Biochemist: The target is a DUF6477 family protein from Shimia, possibly just one domain of it, and the binder is a nanobody of 117 residues.

Target sequence: MQDILAKLDRLNRPRLLVRAAKAGATEYARDQDLRRHISHRNLPQYSEALSYLYELENTVDQQRRNGSAAYSIVKHIDLLIAMLGEAQLLRATQSF

Starting nanobody: QVQLVESGGGLVQPGGSLRLSCAASRSISSFLAVGWYRQAPGKERESVASHFRRGLIIYADSVKGRFTISRDNAKNTVYLQMNSLKPEDTAVYYCTTEEPNTFAKSWGQGTQVTVSS

Structure prediction before any mutation:
């Protein structure tokens, strides 16, 4: 069984989405940007937030692959930004 | 609820230019993003350009380098400058806005762009 960071490292998405998310993540603000995807008063810890975002992102990516009318590239990129931001924060807790 | 009205479409020869405008009925600075989609006959609707309120701009690969999205918050207007137009750009172009908390999307009625030699 692999941890959430390992699952994220295997995530394969179109280059357009990845580049946009990396650019957007430089300005990631947890209190504002995570709350668009998680509506709790108290934001979860990084690992818990990532697990939730990972499942949500998989659903959104399925919408993209299926050509669903519900798919929004803006929402998808905003979600990927939050995932990258949380992953960076989680990795920071695991460094030397 | 926001009303979006596109204008600036028309018939143009390959290599030509058009500038689309989208007037919004309320402030566009509060949306998470504004943008343009297009739908060609018999094809699925696709994103063309998106402009996030924090400044991030995203283009579809097929239009990158040829199209430029911009916004004027004081005029509540979104623009799409389309240069070097190709027959493949023929479509109905829709202005869109996306709410930050719900991701609810609003659409204009669309403006036809036809690129024909």
């Amino acid at each position: 069984m692999q941890d959430i960071l390992a699952k994220l490292d295997r995530l394969n998405r179109p280059r357009l989405l990845v580049r946009a998310a990396k650019a957007g993540a430089t300005e990631y603000a947890r209190d504002q940007d995570l709350r668009r995807h998680i509506s709790h008063r108290n934001l979860p810890q990084y690992s818990e937030a990532l697990s939730y975002l990972y499942e949500l992102e998989n659903t959104v990516d399925q919408q993209r692959r299926n050509g669903s009318a519900a798919y929004s590239i803006v929402k998808h990129i905003d979600l990927l930004i939050a995932m990258l931001g949380e992953a960076q924060l989680l990795r920071a807790t695991q460094s030397f | 609820q926001v009303q979006l009205v596109e204008s600036g479409g028309g018939l143009v020869q390959p290599g030509g230019s058009l500038r689309l405008s989208c007037a919004a009925s309320r402030s566009i600075s509060s949306f998470l993003a504004v943008g343009w989609y297009r739908q060609a006959p018999g094809k699925e609707r696709e994103s063309v350009a998106s402009h996030f309120r924090r400044g991030l701009i995203i283009y579809a690969d097929s239009v990158k380098g040829r199209f430029t999205i911009s916004r004027d918050n004081a005029k509540n207007t979104v623009y799409l400058q389309m240069n070097s137009l190709k027959p493949e750009d023929t479509a109905v172009y829709y202005c869109t806005t996306e709410e930050p908390n719900t991701f609810a999307k609003s659409w204009g009625q669309g403006t036809q762009v036809t690129v024909s030699s």

What is the site like?

Structural biologist: It is mostly helical. Target residues Leu16, Ala20, Ile73, Val74 and Ile77 offer hydrophobic surface, while Glu27, Gln32, Asp33 and Arg36 form a polar patch. Every structure and outcome we discuss is computed, with no experimental measurement behind it. Numbering runs sequentially along each chain, without an antibody scheme.

Biochemist: The first round is Y59A in CDR2, where the binder's Tyr59 only grazes target Leu16. What happens?

Structural biologist: It ranks better and becomes the working design. Ala59 is just as peripheral, but neighboring Ile58 trades target Leu16 and Ala20 for Ile73. Removing the ring may let this stretch settle differently.

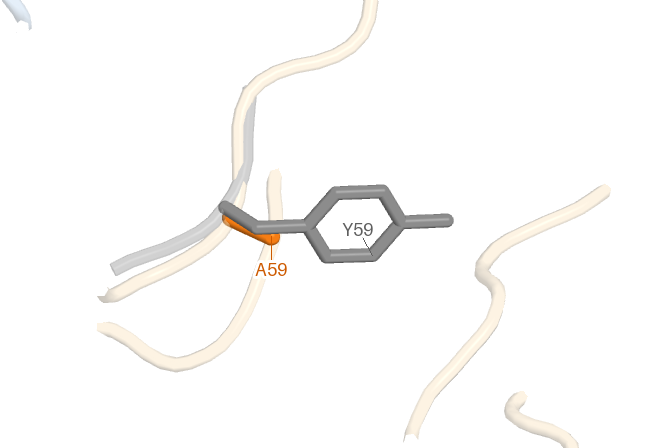
Y59A, with no target residue near enough to draw; close-ups show old side chains in gray, new ones in orange and target residues in blue. In every panel, a dashed line is a polar contact in that particular model; a bond that most other predictions lack is treated as absent in the text.

Biochemist: What about F52L+R53G+F103L? In CDR2, Phe52 rests on target Val74 and Ile77, and Arg53 sits near the like-charged target Arg36. In CDR3, Phe103 lies against target Arg36, His37, Lys75 and Asp78.

Structural biologist: That ranks far worse, and the nanobody cannot be placed reliably. Losing both aromatic rings may cost too much packing, though no single swap can be blamed.

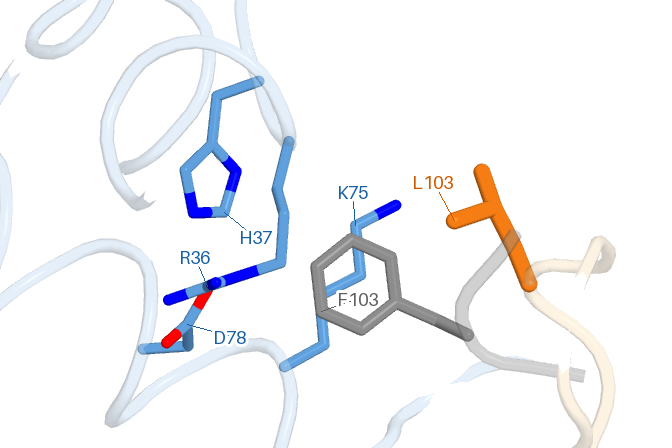
F103L, laid onto the earlier design's pose, with target Arg36, His37, Lys75 and Asp78.

Biochemist: Next is L56N in CDR2, where Leu56 contacts target Ala20.

Structural biologist: It is predicted to weaken binding greatly, with no trustworthy docking arrangement. Asparagine is close to leucine in size but polar, so it probably suits this nonpolar surface poorly.

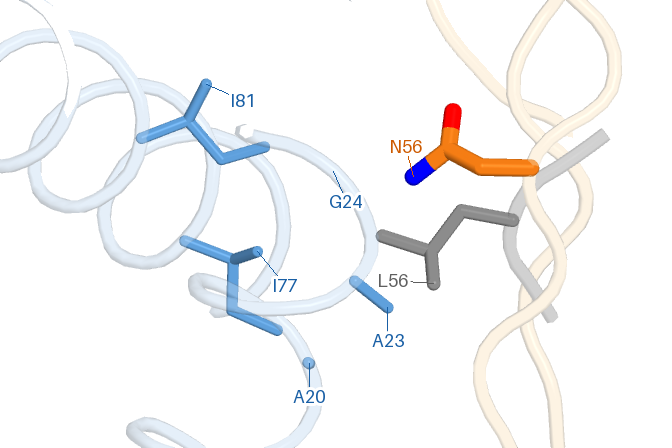
L56N with target Ala20, Ala23, Gly24, Ile77 and Ile81.

Biochemist: And E98Q in CDR3? Glu98 hydrogen-bonds to target Ser72 and leans on Val74.

Structural biologist: By the score, it is far inferior. Yet Gln98 keeps both interactions, and the binder's Ile58 even regains target Ala20. The contacts don't explain the drop.

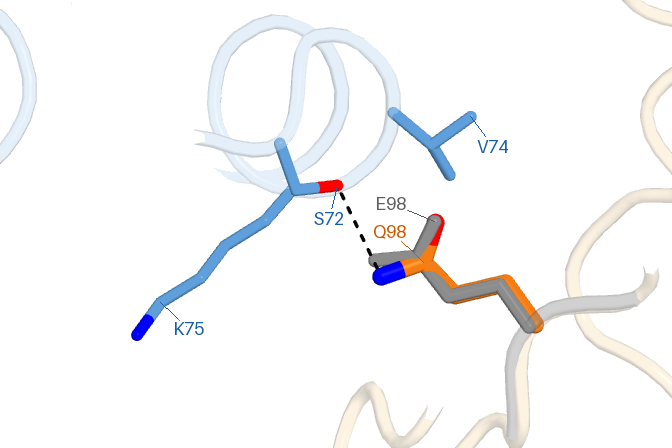
E98Q with target Ser72, Val74 and Lys75.

Biochemist: Also in CDR3, Pro100 just brushes target Arg36. How does P100Y fare?

Structural biologist: This swap is expected to enhance affinity, and it joins the working design. Tyr100 hydrogen-bonds to Arg36, and the binder's Arg53 no longer sits close to that positive charge. Both a new polar partner and less repulsion could contribute.

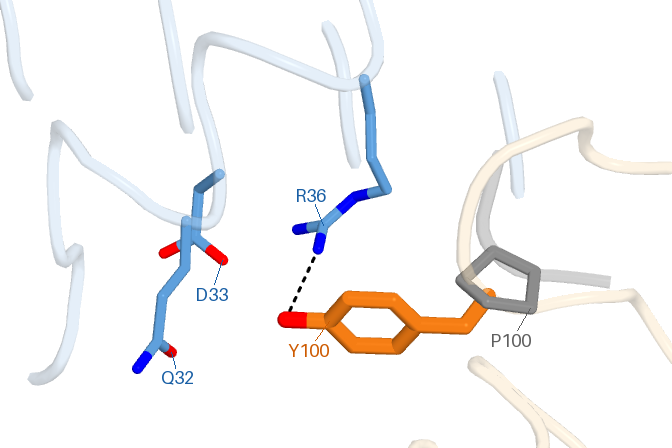
P100Y with target Gln32, Asp33 and Arg36.

Biochemist: Then E98T, again replacing the glutamate that meets target Ser72 and Val74?

Structural biologist: The ranking is about level, so the working design keeps Glu98. Thr98 loses the hydrogen bond but holds on to Val74, while Tyr100 adds packing against target Arg36. Apparently neither the negative charge nor the Ser72 bond is essential, which leaves the glutamine result puzzling.

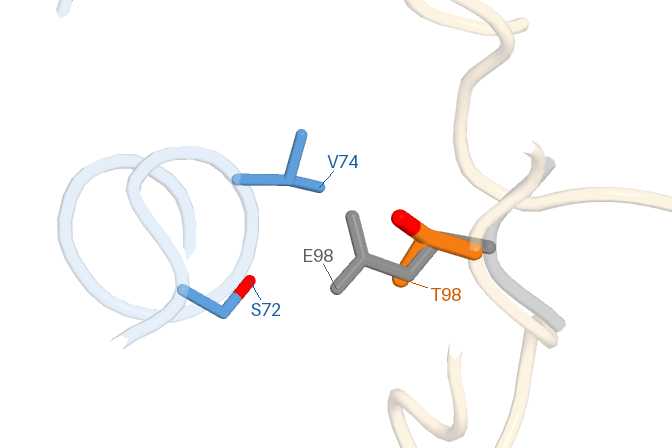
E98T with target Ser72 and Val74.

Biochemist: Now I58V+A59Y+K105M. Ile58 sits against target Ile73 and Ile77, Ala59 skims Leu16, and Lys105 in CDR3 hardly reaches Ser72.

Structural biologist: The set is predicted to destabilize the complex severely, and no dependable pose emerges. Restoring Tyr59 undoes an earlier gain, making it a suspect, but this round cannot separate the swaps.

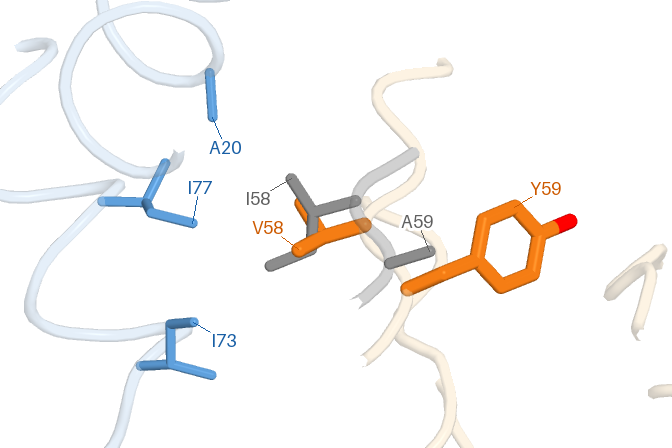
I58V and A59Y with target Ala20, Ile73 and Ile77.

Biochemist: What does Y100R do to the tyrosine that hydrogen-bonds with target Arg36?

Structural biologist: It ranks worse. The bond disappears, and both Arg100 and the binder's Arg54 now lie near Arg36, so repulsion is a likely cause. Leu56 also loses its packing against target Ala20.

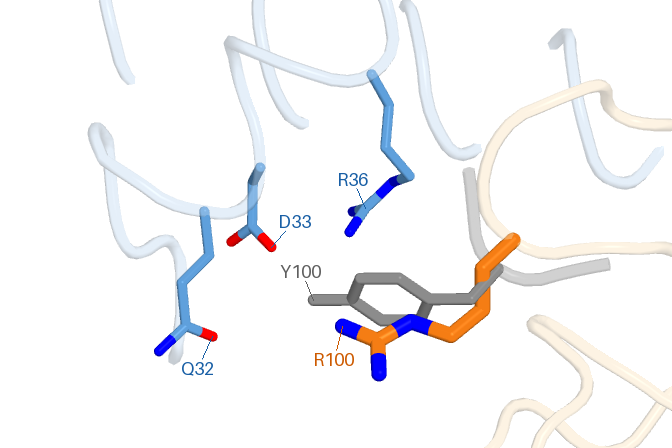
Y100R with target Gln32, Asp33 and Arg36.

Biochemist: Take I58V+E98T+K105M. Ile58 still meets target Ile73 and Ile77, Glu98 engages Ser72 and Val74, and Lys105 is at the fringe of Ser72.

Structural biologist: Together they are predicted to strengthen binding, and all three enter the working design. Val58 nestles against target Leu16, Ala20 and Ile77, Thr98 keeps Val74, and Met105 stays marginal. The binder's framework Asp61 gains a salt bridge to target Arg19. A subtly different seating may be responsible, but no swap earns individual credit. I58V and K105M were also in the set containing A59Y, so their effect seems to depend on their company.

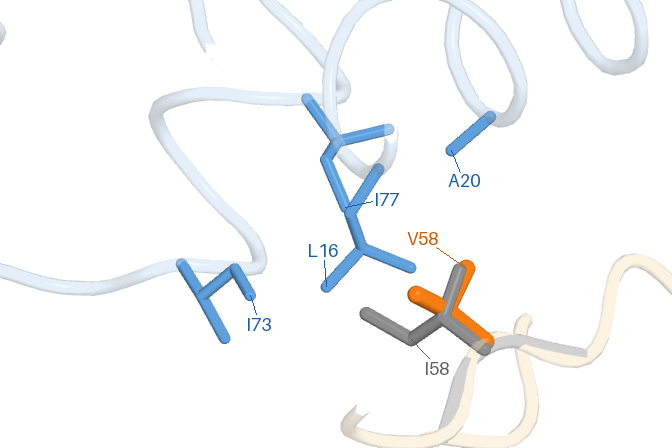
I58V with target Leu16, Ala20, Ile73 and Ile77.

Biochemist: Leu56 now lightly touches target Ala20, Ala23, Gly24, Ile77 and Ile81. What comes of L56S?

Structural biologist: Affinity is expected to fall. Ser56 makes no lasting contact with the target. As with asparagine, this suggests that leucine's loose hydrophobic cover is worth something.

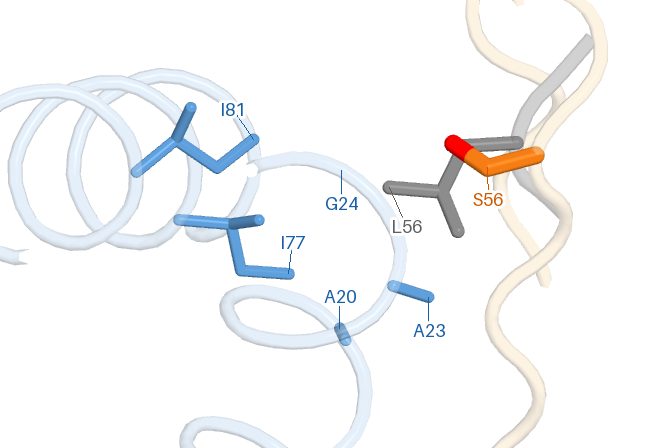
L56S with target Ala20, Ala23, Gly24, Ile77 and Ile81.

Biochemist: Over in CDR1, Leu32 fits against target Arg36, Val74 and Asp78. How about L32F?

Structural biologist: It ranks far worse. Phe32 has the same neighbors, while the binder's Arg54 ends up near target Arg36. The larger ring may disturb the local fit, though the contacts hardly account for so large a loss.

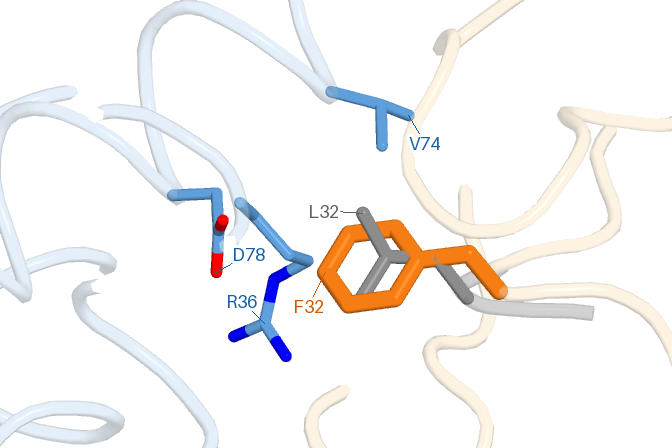
L32F with target Arg36, Val74 and Asp78.

Biochemist: Next comes R54Y+L56E+T98Q. In CDR2, Arg54 hydrogen-bonds to target Gln32 and the Glu27 backbone, and forms a salt bridge with Asp33. Leu56 skirts the patch around target Ala20, and Thr98 rests on Val74.

Structural biologist: This variant is far inferior by the score, with its placement left uncertain. Each swap could hurt: tyrosine cannot make the salt bridge, glutamate brings charge to a nonpolar patch, and Gln98 has already fared poorly. Their shares are unknown.

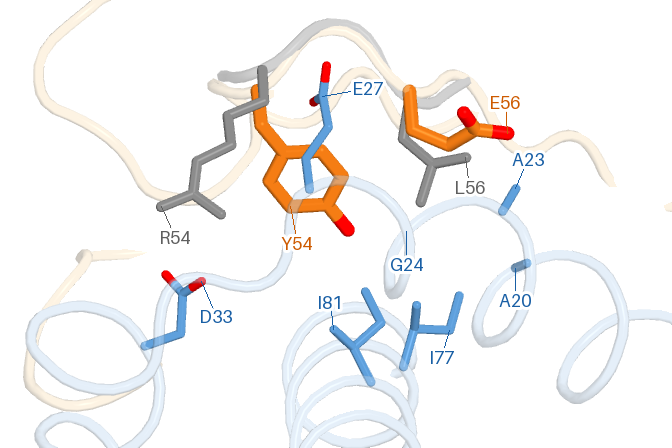
R54Y and L56E, laid onto the earlier design's pose, with target Ala20, Ala23, Gly24, Glu27, Asp33, Ile77 and Ile81.

Biochemist: And V58M+Y100G+F103Q? Val58 contacts target Leu16, Ala20 and Ile77, Tyr100 bonds to Arg36, and Phe103 spans Arg36, His37, Lys75 and Asp78.

Structural biologist: The prediction is much weaker binding, without a credible pose. Stripping both rings from around Arg36 is a plausible reason, although the longer Met58 might also fit badly.

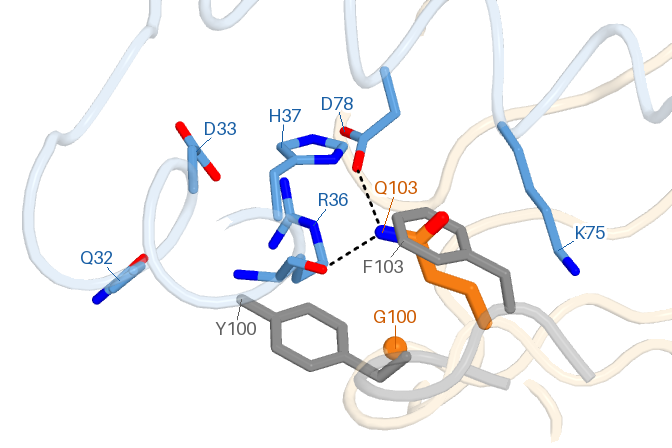
F103Q and Y100G with target Gln32, Asp33, Arg36, His37, Lys75 and Asp78.

Biochemist: Ala33 in CDR1 sits against target Val74. What is the outcome of A33R?

Structural biologist: It is expected to reduce affinity sharply, and no convincing complex appears. A long, charged side chain probably cannot be accommodated where a methyl group meets valine.

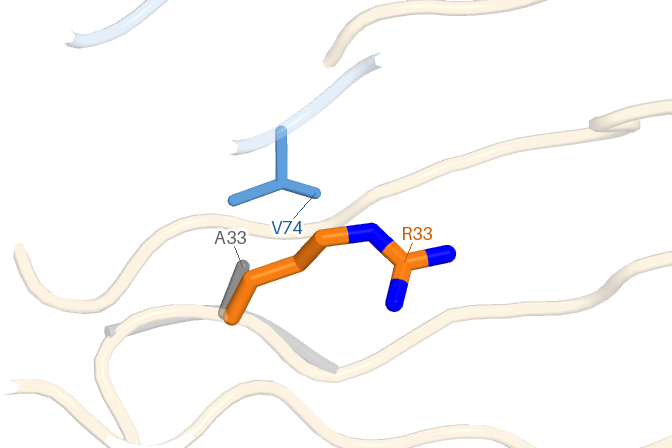
A33R, laid onto the earlier design's pose, with target Val74.

Biochemist: V58I+A59Y+Y100P restores starting residues. At present Val58 meets target Leu16, Ala20 and Ile77, Ala59 grazes Leu16, and Tyr100 bonds to Arg36.

Structural biologist: The combination ranks worse. Ile58 keeps valine's partners and Tyr59 stays peripheral, but Pro100 loses the hydrogen bond, and the binder's Arg53 is again close to target Arg36. That fits the earlier single swaps at 59 and 100, without isolating a cause.

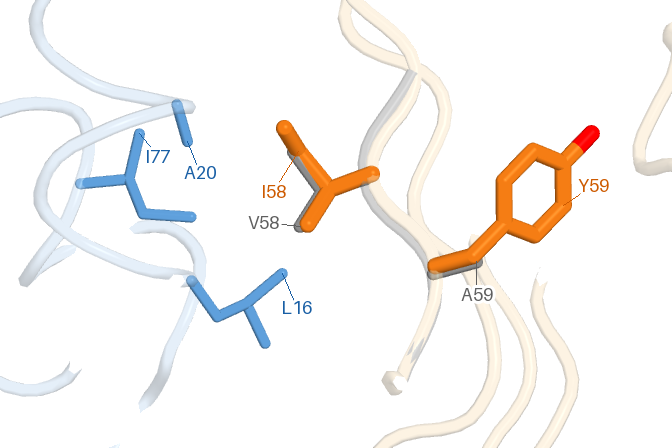
V58I and A59Y with target Leu16, Ala20 and Ile77.

Biochemist: What about L56W, given leucine's light contact with target Ala20, Ala23, Gly24, Ile77 and Ile81?

Structural biologist: It is predicted to destabilize the complex. Trp56 does press more firmly on Ala20, Gly24, Ile77 and Ile81, so extra contact alone is no guarantee. With the polar swaps also losing, this spot seems to prefer a medium-sized hydrophobic residue.

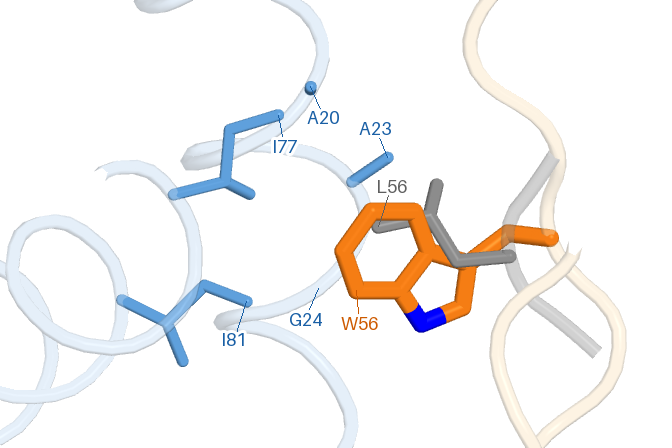
L56W with target Ala20, Ala23, Gly24, Ile77 and Ile81.

Biochemist: Which design comes out best overall?

Structural biologist: The one carrying I58V+Y59A+E98T+P100Y+K105M. It ranks far better than the start, and its interface is predicted with confidence.

Final nanobody: QVQLVESGGGLVQPGGSLRLSCAASRSISSFLAVGWYRQAPGKERESVASHFRRGLIVAADSVKGRFTISRDNAKNTVYLQMNSLKPEDTAVYYCTTTEYNTFAMSWGQGTQVTVSS

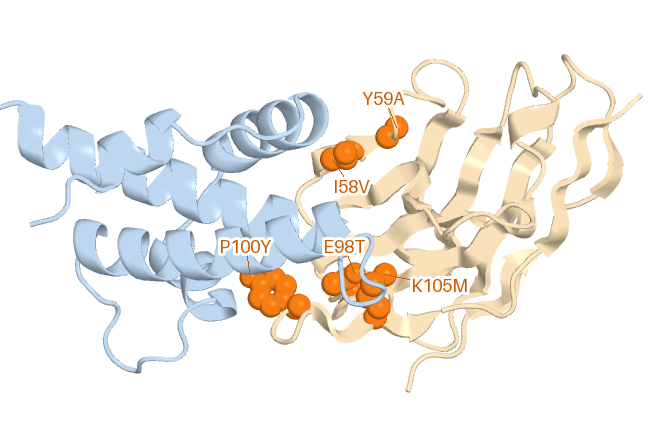
The whole final complex, with the target in pale blue, the binder in pale orange and side chains that differ from the start as orange spheres.

Biochemist: So what does this target want from a binder?

Structural biologist: The predictions favor close-fitting hydrophobic cover. The binder's Leu32, Ala33, Phe52 and Thr98 gather around target Val74, while Phe52 and Val58 cover Ile77, and Val58 extends to Leu16 and Ala20. Leucine is preferred at 56, and alanine over tyrosine at 59.

Around target Arg36, they favor uncharged aromatics: Tyr100 for its hydrogen bond and Phe103 for packing. Charges belong opposite their complements, with binder Arg54 facing target Asp33 and binder Asp61 facing target Arg19, although binder Lys64 also remains near Arg19. The case for Phe52, Arg54, Val58 and Phe103 rests on contacts and combined swaps, so it is less certain.

The predictions argue against extra bulk at binder positions 32, 33 and 56, polar residues at 56, glutamine at 98, and added positive charge beside target Arg36.